# Fitting a minibinder to an Asgard HTH crp-type protein

The surface this binder covers is mostly helical, with leucine, isoleucine and phenylalanine side chains lying among polar and charged ones. It belongs to an HTH crp-type domain-containing protein from the Asgard group, and the sequence used may be just one domain. All structures and binding effects here come from computation; none is measured in a laboratory.

Target sequence: MTMIQELLLVNITKNCFSTYSSRLIFTLISKSDFCTRNELADWTGFSSITISRYVQEFGKASLIENAPGIVYLSDFGKKVFESLGDLFQKEIEIANNINYDL

Starting 80-residue minibinder: MEGFEFKNIKDFVEFFKEFFADMKKLGASMSSAFKILRTQFPDLWKELKKKFKEYGSEEEFKKKFSEEDFEELLKALKKY

Here is the predicted structure of the unmutated complex.
């Protein structure tokens, strides 16, 4: 991994993944093929405002794509999630225990 | 990359050529790479805009980017 790529991952972590909420939301987007903002709110219990704020920040960083009504990881977002491996370990465990049939 | 300055156009072009190549290896399109640069490296984005105004028509600058990548650079600079 180049120095530029390492610095990028540090900056993305600071700007996009600094809170439990941000990491959990991103992990849930990564775990699903695609999801809606309402599903993210239902799964997490976070407010619609919180979900929208994080989705907007992820979009600004090119981590996600938006189609009408759905959210999913971009190719770049998939690479970032893979590269940051252990950062999301706790959130992956939490996501595995979420009841997606709400 | 805080306080980063380039001594000449050659060093400037080589740095950003490598930056965008690294972003493409991470799966970013050229347009996404500009969003990444702007949001994750705002001081570098400011330096790119500043130096491009100084160097933008320099023949060496144009030669280091493919025609398609140079077109995307121009679009990004006009948009932001």
């Amino acid at each position: 991994m180049t120095m530029i790529q390492e610095l990028l991952l540090v900056n993305i972590t600071k700007n996009c993944f600094s809170t439990y909420s941000s990491r959990l939301i991103f992990t849930l987007i990564s775990k699903s093929d695609f999801c809606t903002r309402n599903e993210l709110a239902d799964w997490t219990g976070f407010s619609s405002i919180t979900i929208s704020r994080y989705v907007q920040e992820f979009g600004k960083a090119s981590l996600i794509e938006n189609a009408p009504g759905i959210v999913y990881l971009s190719d770049f977002g998939k690479k970032v999630f893979e590269s940051l491996g252990d950062l999301f370990q706790k959130e992956i465990e939490i996501a595995n225990n979420i009841n997606y049939d709400l | 990359m805080e306080g980063f300055e380039f001594k000449n156009i050659k060093d400037f072009v080589e740095f950003f050529k490598e930056f965008f190549a690294d972003m493409k290896k991470l799966g970013a399109s050229m347009s996404s790479a500009f969003k990444i640069l702007r949001t994750q490296f705002p001081d570098l984005w400011k330096e790119l805009k500043k130096k491009f105004k100084e160097y933008g028509s320099e023949e060496e600058f144009k030669k280091k980017f493919s025609e398609e990548d140079f077109e995307e650079l121009l679009k990004a600079l006009k948009k932001y």

Each mutant is built on the best design so far, the incumbent, and compared with it. Residues belong to the binder unless marked as the target's.

## A28L and S32Q

Problem: Loop residue A28 grazes target F76, and S32 in helix 2 grazes target S62. What do longer side chains do?

Solution: The mutant is predicted to strengthen binding and becomes the incumbent. L28 rests against target F76 and Q32 against target S62. Hydrogen bonds appear from L26 to target K79 and from T39 to target K60, while I36 trades target F76 for A61. Extra reach probably fills gaps, though neither change can be credited alone.

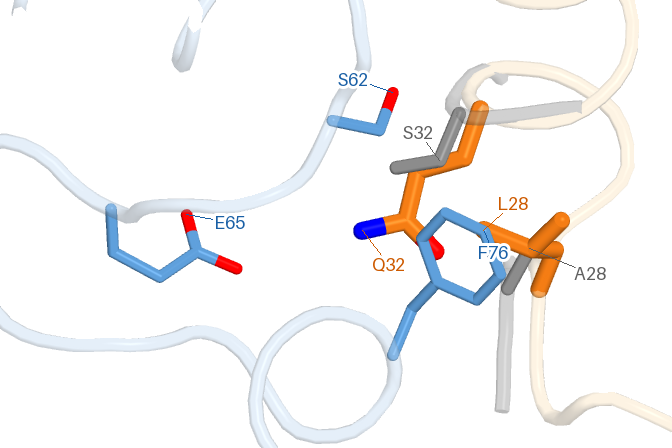
A28L and S32Q near target S62, E65 and F76, with old side chains gray, new ones orange and target residues blue. These views use one predicted model apiece and draw its polar contacts as dashes; the text follows the consensus of the predictions, so the two can differ.

## K25E, I36V and F61L

Problem: K25 in helix 1 brushes target Q5 and K79, I36 touches target L8, A61 and S62, and F61 has no lasting target contact. How do a charge reversal and two smaller side chains fare?

Solution: The calculation favors them, and all three carry forward. E25 hydrogen-bonds to target Q5 and takes over from L26 a backbone hydrogen bond with target K79. V36 keeps only target L8, K35 leaves target K60, and L61 stays off the interface. Glutamate plausibly suits a neighboring lysine better, but its contribution is not isolated.

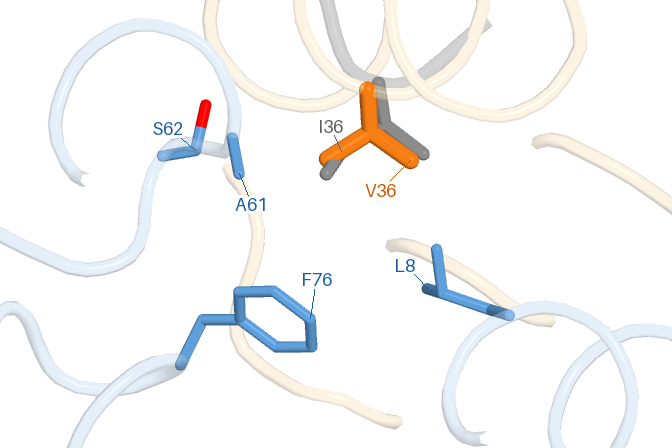
I36V beside target L8, A61, S62 and F76.

## D22I and G27Q

Problem: D22 hydrogen-bonds to target T2 and Q5, while G27 skims target D75 and K79. What about a hydrophobic residue at 22 and an amide at 27?

Solution: This pair is predicted to weaken binding. I22 lies against target T2, I4 and Q5, and Q27 against target D75 and K79, but the hydrogen bonds at 22 and 25 vanish. The added packing apparently cannot repay their loss.

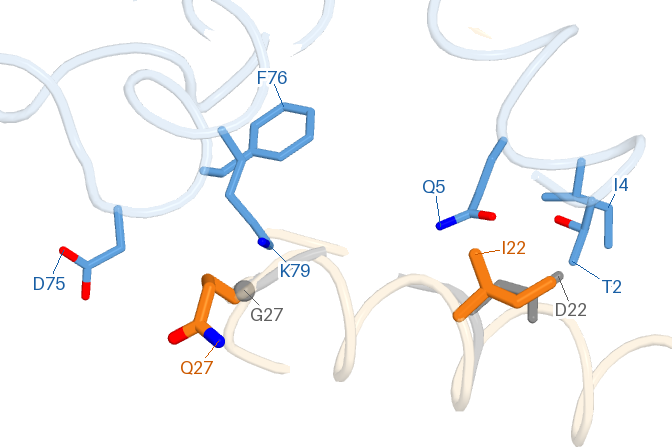
D22I and G27Q with target T2, I4, Q5, D75 and K79.

## E25K and Q40S

Problem: E25 bonds to target Q5 and K79. Q40 touches target L8 and I12 and hydrogen-bonds to target N11 and N15. Will lysine and serine serve?

Solution: The mutant is strongly disfavored, and the calculation cannot place it reliably. Serine probably lacks glutamine's reach. Earlier designs docked with K25, which casts suspicion on Q40S without isolating it.

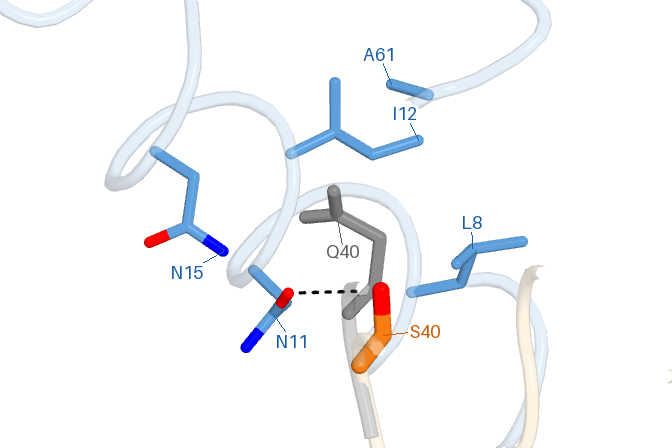
Q40S near target L8, N11, I12 and N15.

## M23Q, E25G and L26F

Problem: M23 meets target L8, E25 bonds to target Q5 and K79, and L26 meets target Q5 and F76. What follows from remodelling this stretch of helix 1?

Solution: Predicted binding weakens sharply, leaving no trustworthy arrangement to inspect. Glutamine brings polarity to a hydrophobic contact, glycine can loosen a helix, and phenylalanine adds bulk; any could be responsible.

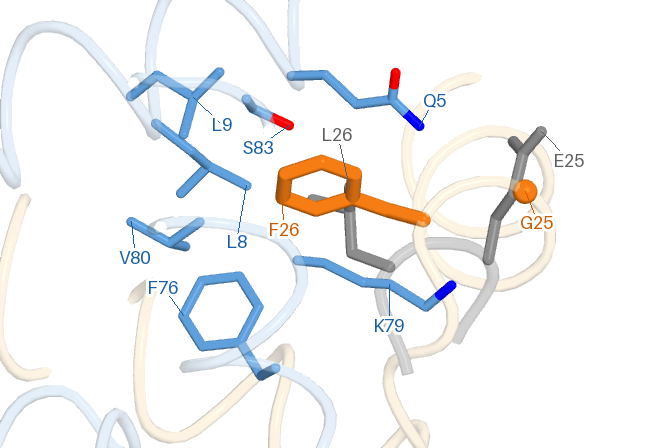
L26F and E25G near target Q5, L8, F76 and K79.

## M1D, E25V and Q32L

Problem: M1 touches target L7, and E25 bonds to target Q5 and K79. In the incumbent, Q32 hydrogen-bonds to target S62 and E65. What if their polarities are swapped?

Solution: The calculation strongly disfavors the swap and settles on no clear complex. Valine and leucine side chains cannot hydrogen-bond, and aspartate is a poor partner for leucine, so several costs may combine.

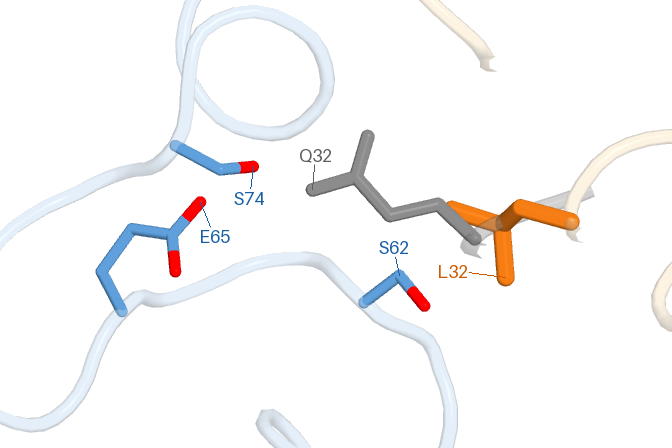
Q32L beside target S62, E65 and S74.

## E25A, Q32G and F41H

Problem: E25 bonds to target Q5 and K79, Q32 to target S62 and E65, and F41 covers target L7 and L8. How do two truncations and a polar ring compare?

Solution: They are predicted to weaken binding greatly, and the binder's placement becomes uncertain. Likely costs are lost side-chain hydrogen bonds and a less hydrophobic cover for the leucines.

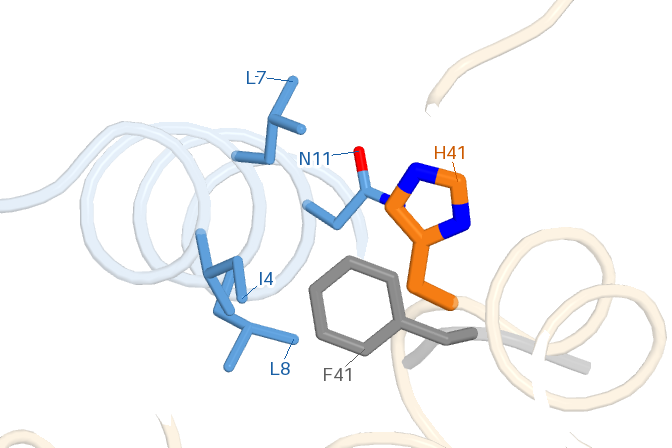
F41H with target I4, L7, L8 and N11.

## D22L, L28S and T39Q

Problem: D22 bonds to target T2 and Q5, L28 leans on target F76, and T39 bonds to the backbone of target K60. Can these replacements do those jobs?

Solution: The mutant is heavily disfavored, with no dependable docking. Leucine cannot copy aspartate's hydrogen bonding, serine offers little to an aromatic ring, and glutamine may overshoot the backbone. Their shares are unknown.

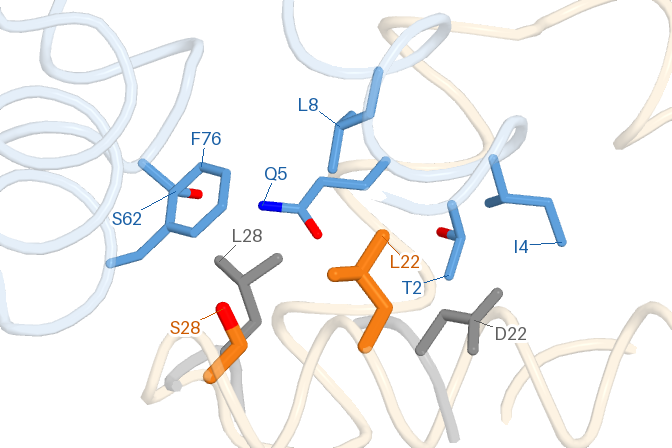
D22L and L28S near target T2, Q5 and F76.

## D22S, M23A and F41G

Problem: D22 engages target T2 and Q5, M23 touches target L8, and F41 touches target L7 and L8. What happens when all three shrink?

Solution: Binding is predicted to be much weaker, and no convincing complex emerges. Target L8 presumably loses cover from two partners at once.

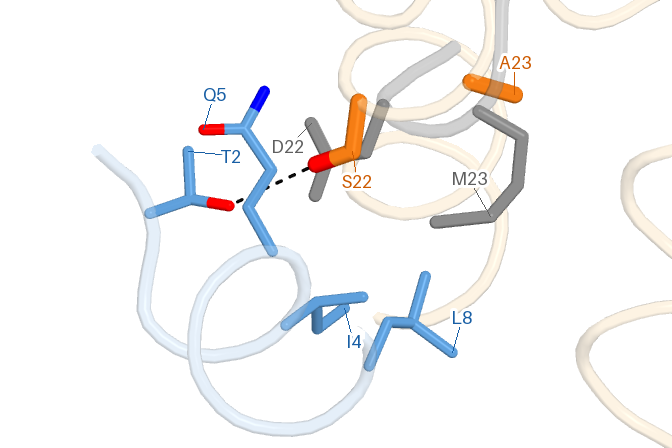
D22S and M23A beside target T2, I4, Q5 and L8.

## G27D, L28I and Q32F

Problem: G27 lies lightly against target D75 and K79, L28 contacts target F76, and Q32 bonds to target S62 and E65. How does the site take an acid, a reshaped branch and a ring?

Solution: The calculation disfavors them by a wide margin and leaves the binding position unresolved. D27 might repel target D75, and F32 has no side-chain hydrogen bond to offer.

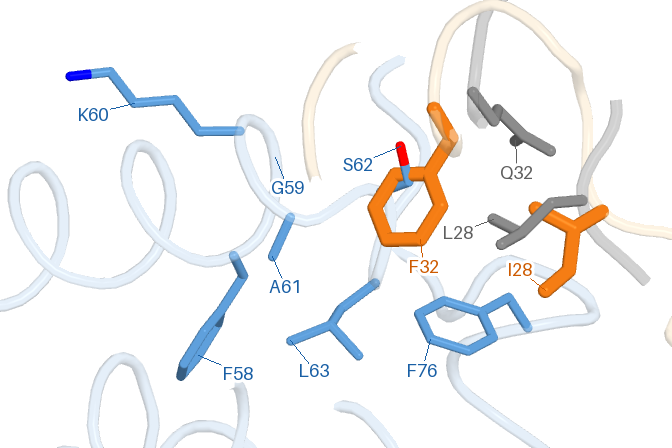
Q32F and L28I, overlaid on the incumbent's pose, with target K60, S62 and F76.

## E25T, L26W and Q32L

Problem: E25 bonds to target Q5 and K79, L26 touches target Q5 and F76, and Q32 bonds to target S62 and E65. What does a more hydrophobic face achieve?

Solution: A large weakening of binding is predicted. W26 spreads across target Q5, L8, L9, F76 and K79, and L32 shifts to target D75 and F76. However, T25 hardly reaches target Q5, T39 loses its hydrogen bond, and Q40 loses target I12 and N15. The bulk may push the binder out of register, so new packing displaces polar contacts.

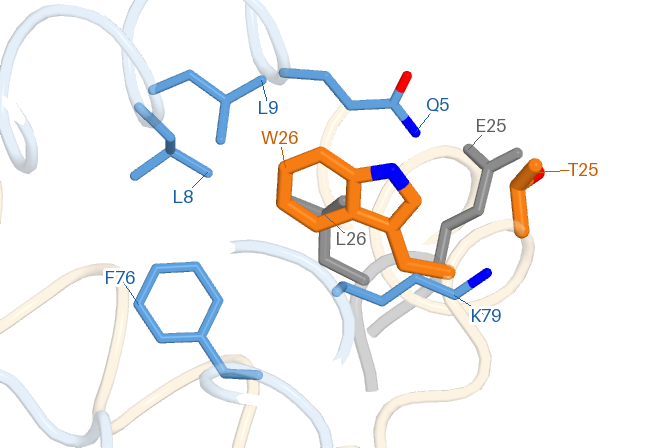
L26W and E25T among target Q5, L8, L9, F76 and K79.

## F41L, K53E and Y55L

Problem: F41 covers target L7 and L8, while K53 and Y55 in helix 3 make no persistent target contact. Do these changes matter?

Solution: Predicted binding is essentially unchanged, so the incumbent stays. L41 covers the same leucines, suggesting that a ring is unnecessary. E53 and L55 remain off the interface. K35 gains target G59 and K60, and V36 gains target A61, while Q32 loses its backbone bond with target S62.

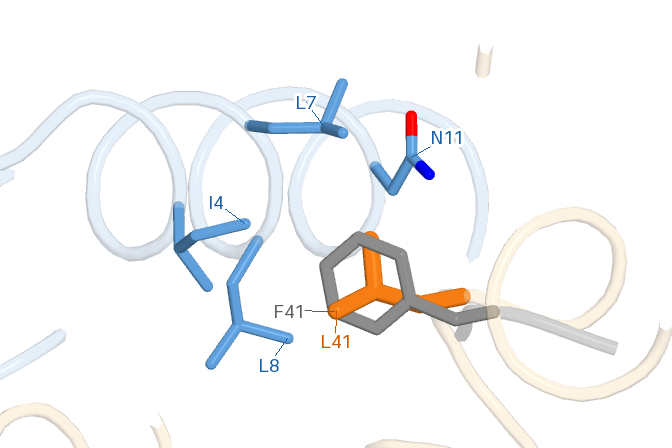
F41L beside target I4, L7, L8 and N11.

## E25L, L28R and F41L

Problem: E25 bonds to target Q5 and K79, L28 touches target F76, and F41 touches target L7 and L8. How does F41L fare in this company?

Solution: This combination is strongly disfavored, and its docking is unreliable. Since the previous mutant tolerates L41, the likelier causes are losing glutamate at 25 or putting a charge at 28.

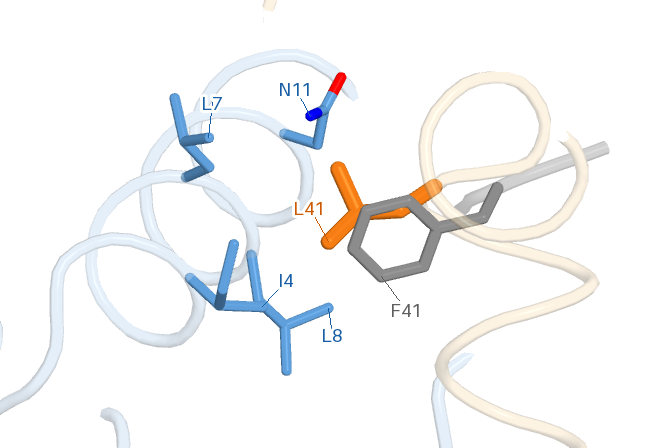
F41L in this mutant, with target I4, L7, L8 and N11.

## D22N, T39E and Q40S

Problem: D22 hydrogen-bonds to target T2 and Q5, T39 to target K60, and Q40 to target N11 and N15. Are other polar residues equivalent?

Solution: Together they are predicted to weaken binding severely, with no credible bound structure. Hydrogen bonds depend on length and geometry, so polarity alone may not suffice. Q40S recurs, again without being isolated.

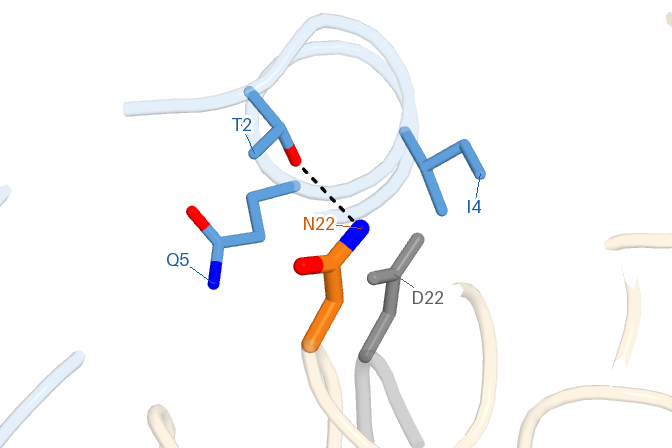
D22N near target T2, I4 and Q5.

## E25Q, G27E and T39V

Problem: E25 bonds to target Q5 and K79, G27 skims target D75 and K79, and T39 bonds to target K60. What comes of moving an acid and removing a hydroxyl?

Solution: The calculation disfavors the mutant. Q25 keeps the bond to target Q5 but loses that to target K79. E27 sits near the like-charged target D75, probably causing repulsion, and V39, lacking a hydroxyl, only brushes target K60. M1 also leaves target L7, and Q32 leaves target S62.

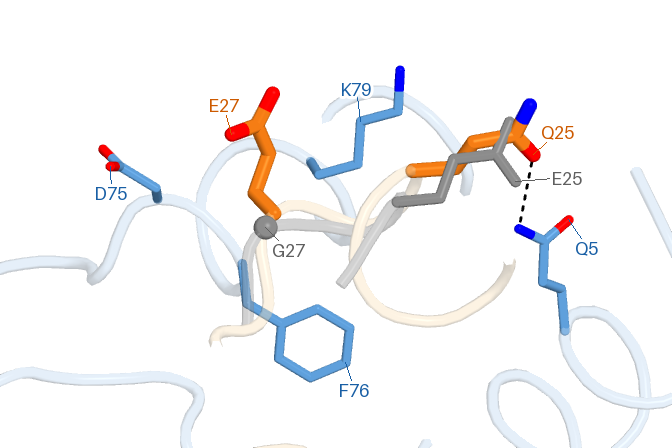
E25Q and G27E with target Q5, D75, F76 and K79.

## K10E, F12V and A33Q

Problem: K10 and F12 in helix 1 and A33 in helix 2 have no sustained contact with the target. Can changing them affect binding?

Solution: They are predicted to strengthen binding, and this mutant becomes the incumbent. None of the new residues engages the target. Instead, F4 settles onto target I4 and L7 as M1 leaves, and K35 regains target K60. An adjustment within the binder is plausible, but the contacts do not reveal the cause.

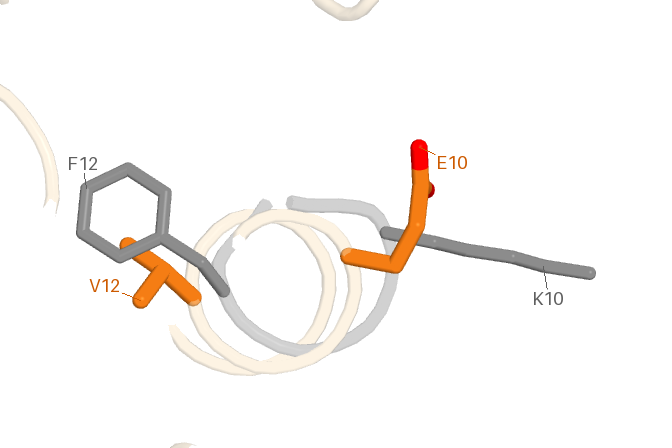
K10E and F12V, with no target residue close enough to draw.

## F4V, L28Q and Q32M

Problem: F4 now touches target M3, I4 and L7, L28 touches target F76, and Q32 bonds to target S62 and E65. What do these replacements make of those contacts?

Solution: The calculation is strongly against them and yields no secure placement. Valine has less reach, glutamine is less hydrophobic than leucine, and methionine lacks the amide; each may contribute.

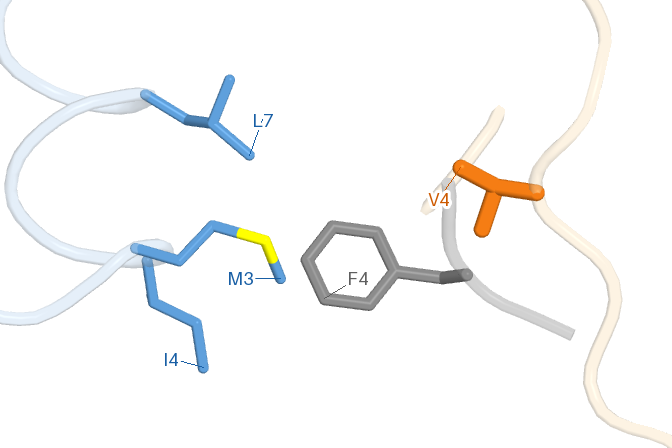
F4V, overlaid on the incumbent's pose, with target M3, I4 and L7.

## D22G, L28F and K35Q

Problem: D22 bonds to target T2 and Q5, L28 rests on target F76, and K35 lies along target K60. How do glycine, phenylalanine and glutamine fare here?

Solution: Predicted binding falls steeply, and the complex cannot be modelled with confidence. Glycine removes a hydrogen-bonding side chain from a helix and F28 may crowd target F76, but the three effects cannot be separated.

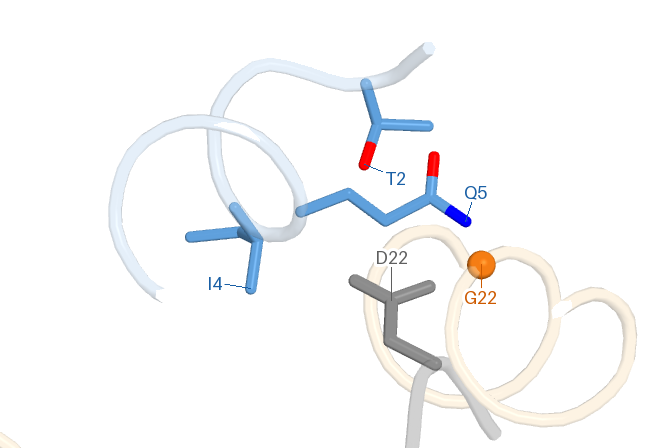
D22G beside target T2, I4 and Q5.

## What the predictions favor

The best design carries K10E, F12V, K25E, A28L, S32Q, A33Q, I36V and F61L. It is predicted to bind far more strongly than the start, with a confidently modelled interface.

Best sequence: MEGFEFKNIEDVVEFFKEFFADMKELGLSMSQQFKVLRTQFPDLWKELKKKFKEYGSEEELKKKFSEEDFEELLKALKKY

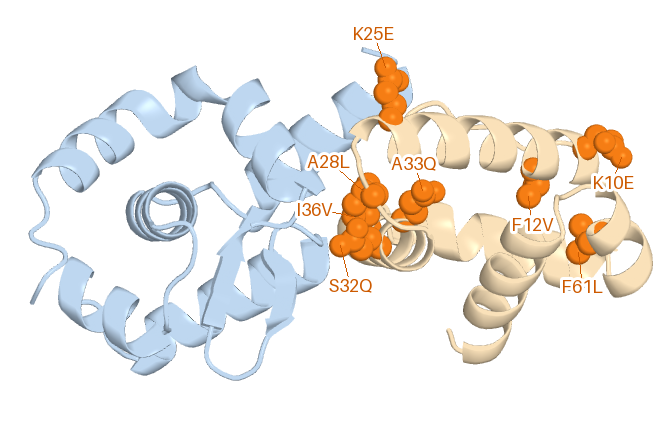
The whole final complex, with the target pale blue, the binder pale orange and side chains that differ from the start as orange spheres.

Because every mutant combines changes, preferences at single positions are inferences. The predictions favor hydrophobic cover for the target's I4, L7 and L8, supplied by F4, F15, F19, M23, V36 and F41, where leucine also appears acceptable. Leucines at 26 and 28 suit target F76.

Around that core, they favor polar side chains of the appropriate length: D22 for target T2 and Q5, E25 for target Q5 and K79, Q32 for target S62 and E65, T39 for the backbone of target K60, and Q40 for target N11 and N15.

The calculations suggest avoiding an acid at 27 beside target D75, large rings at 26, 28 or 32, polar residues at 23 or 28, and truncation of the hydrophobic cover. Above all, they disfavor giving up this rim of hydrogen bonds for extra hydrophobic packing.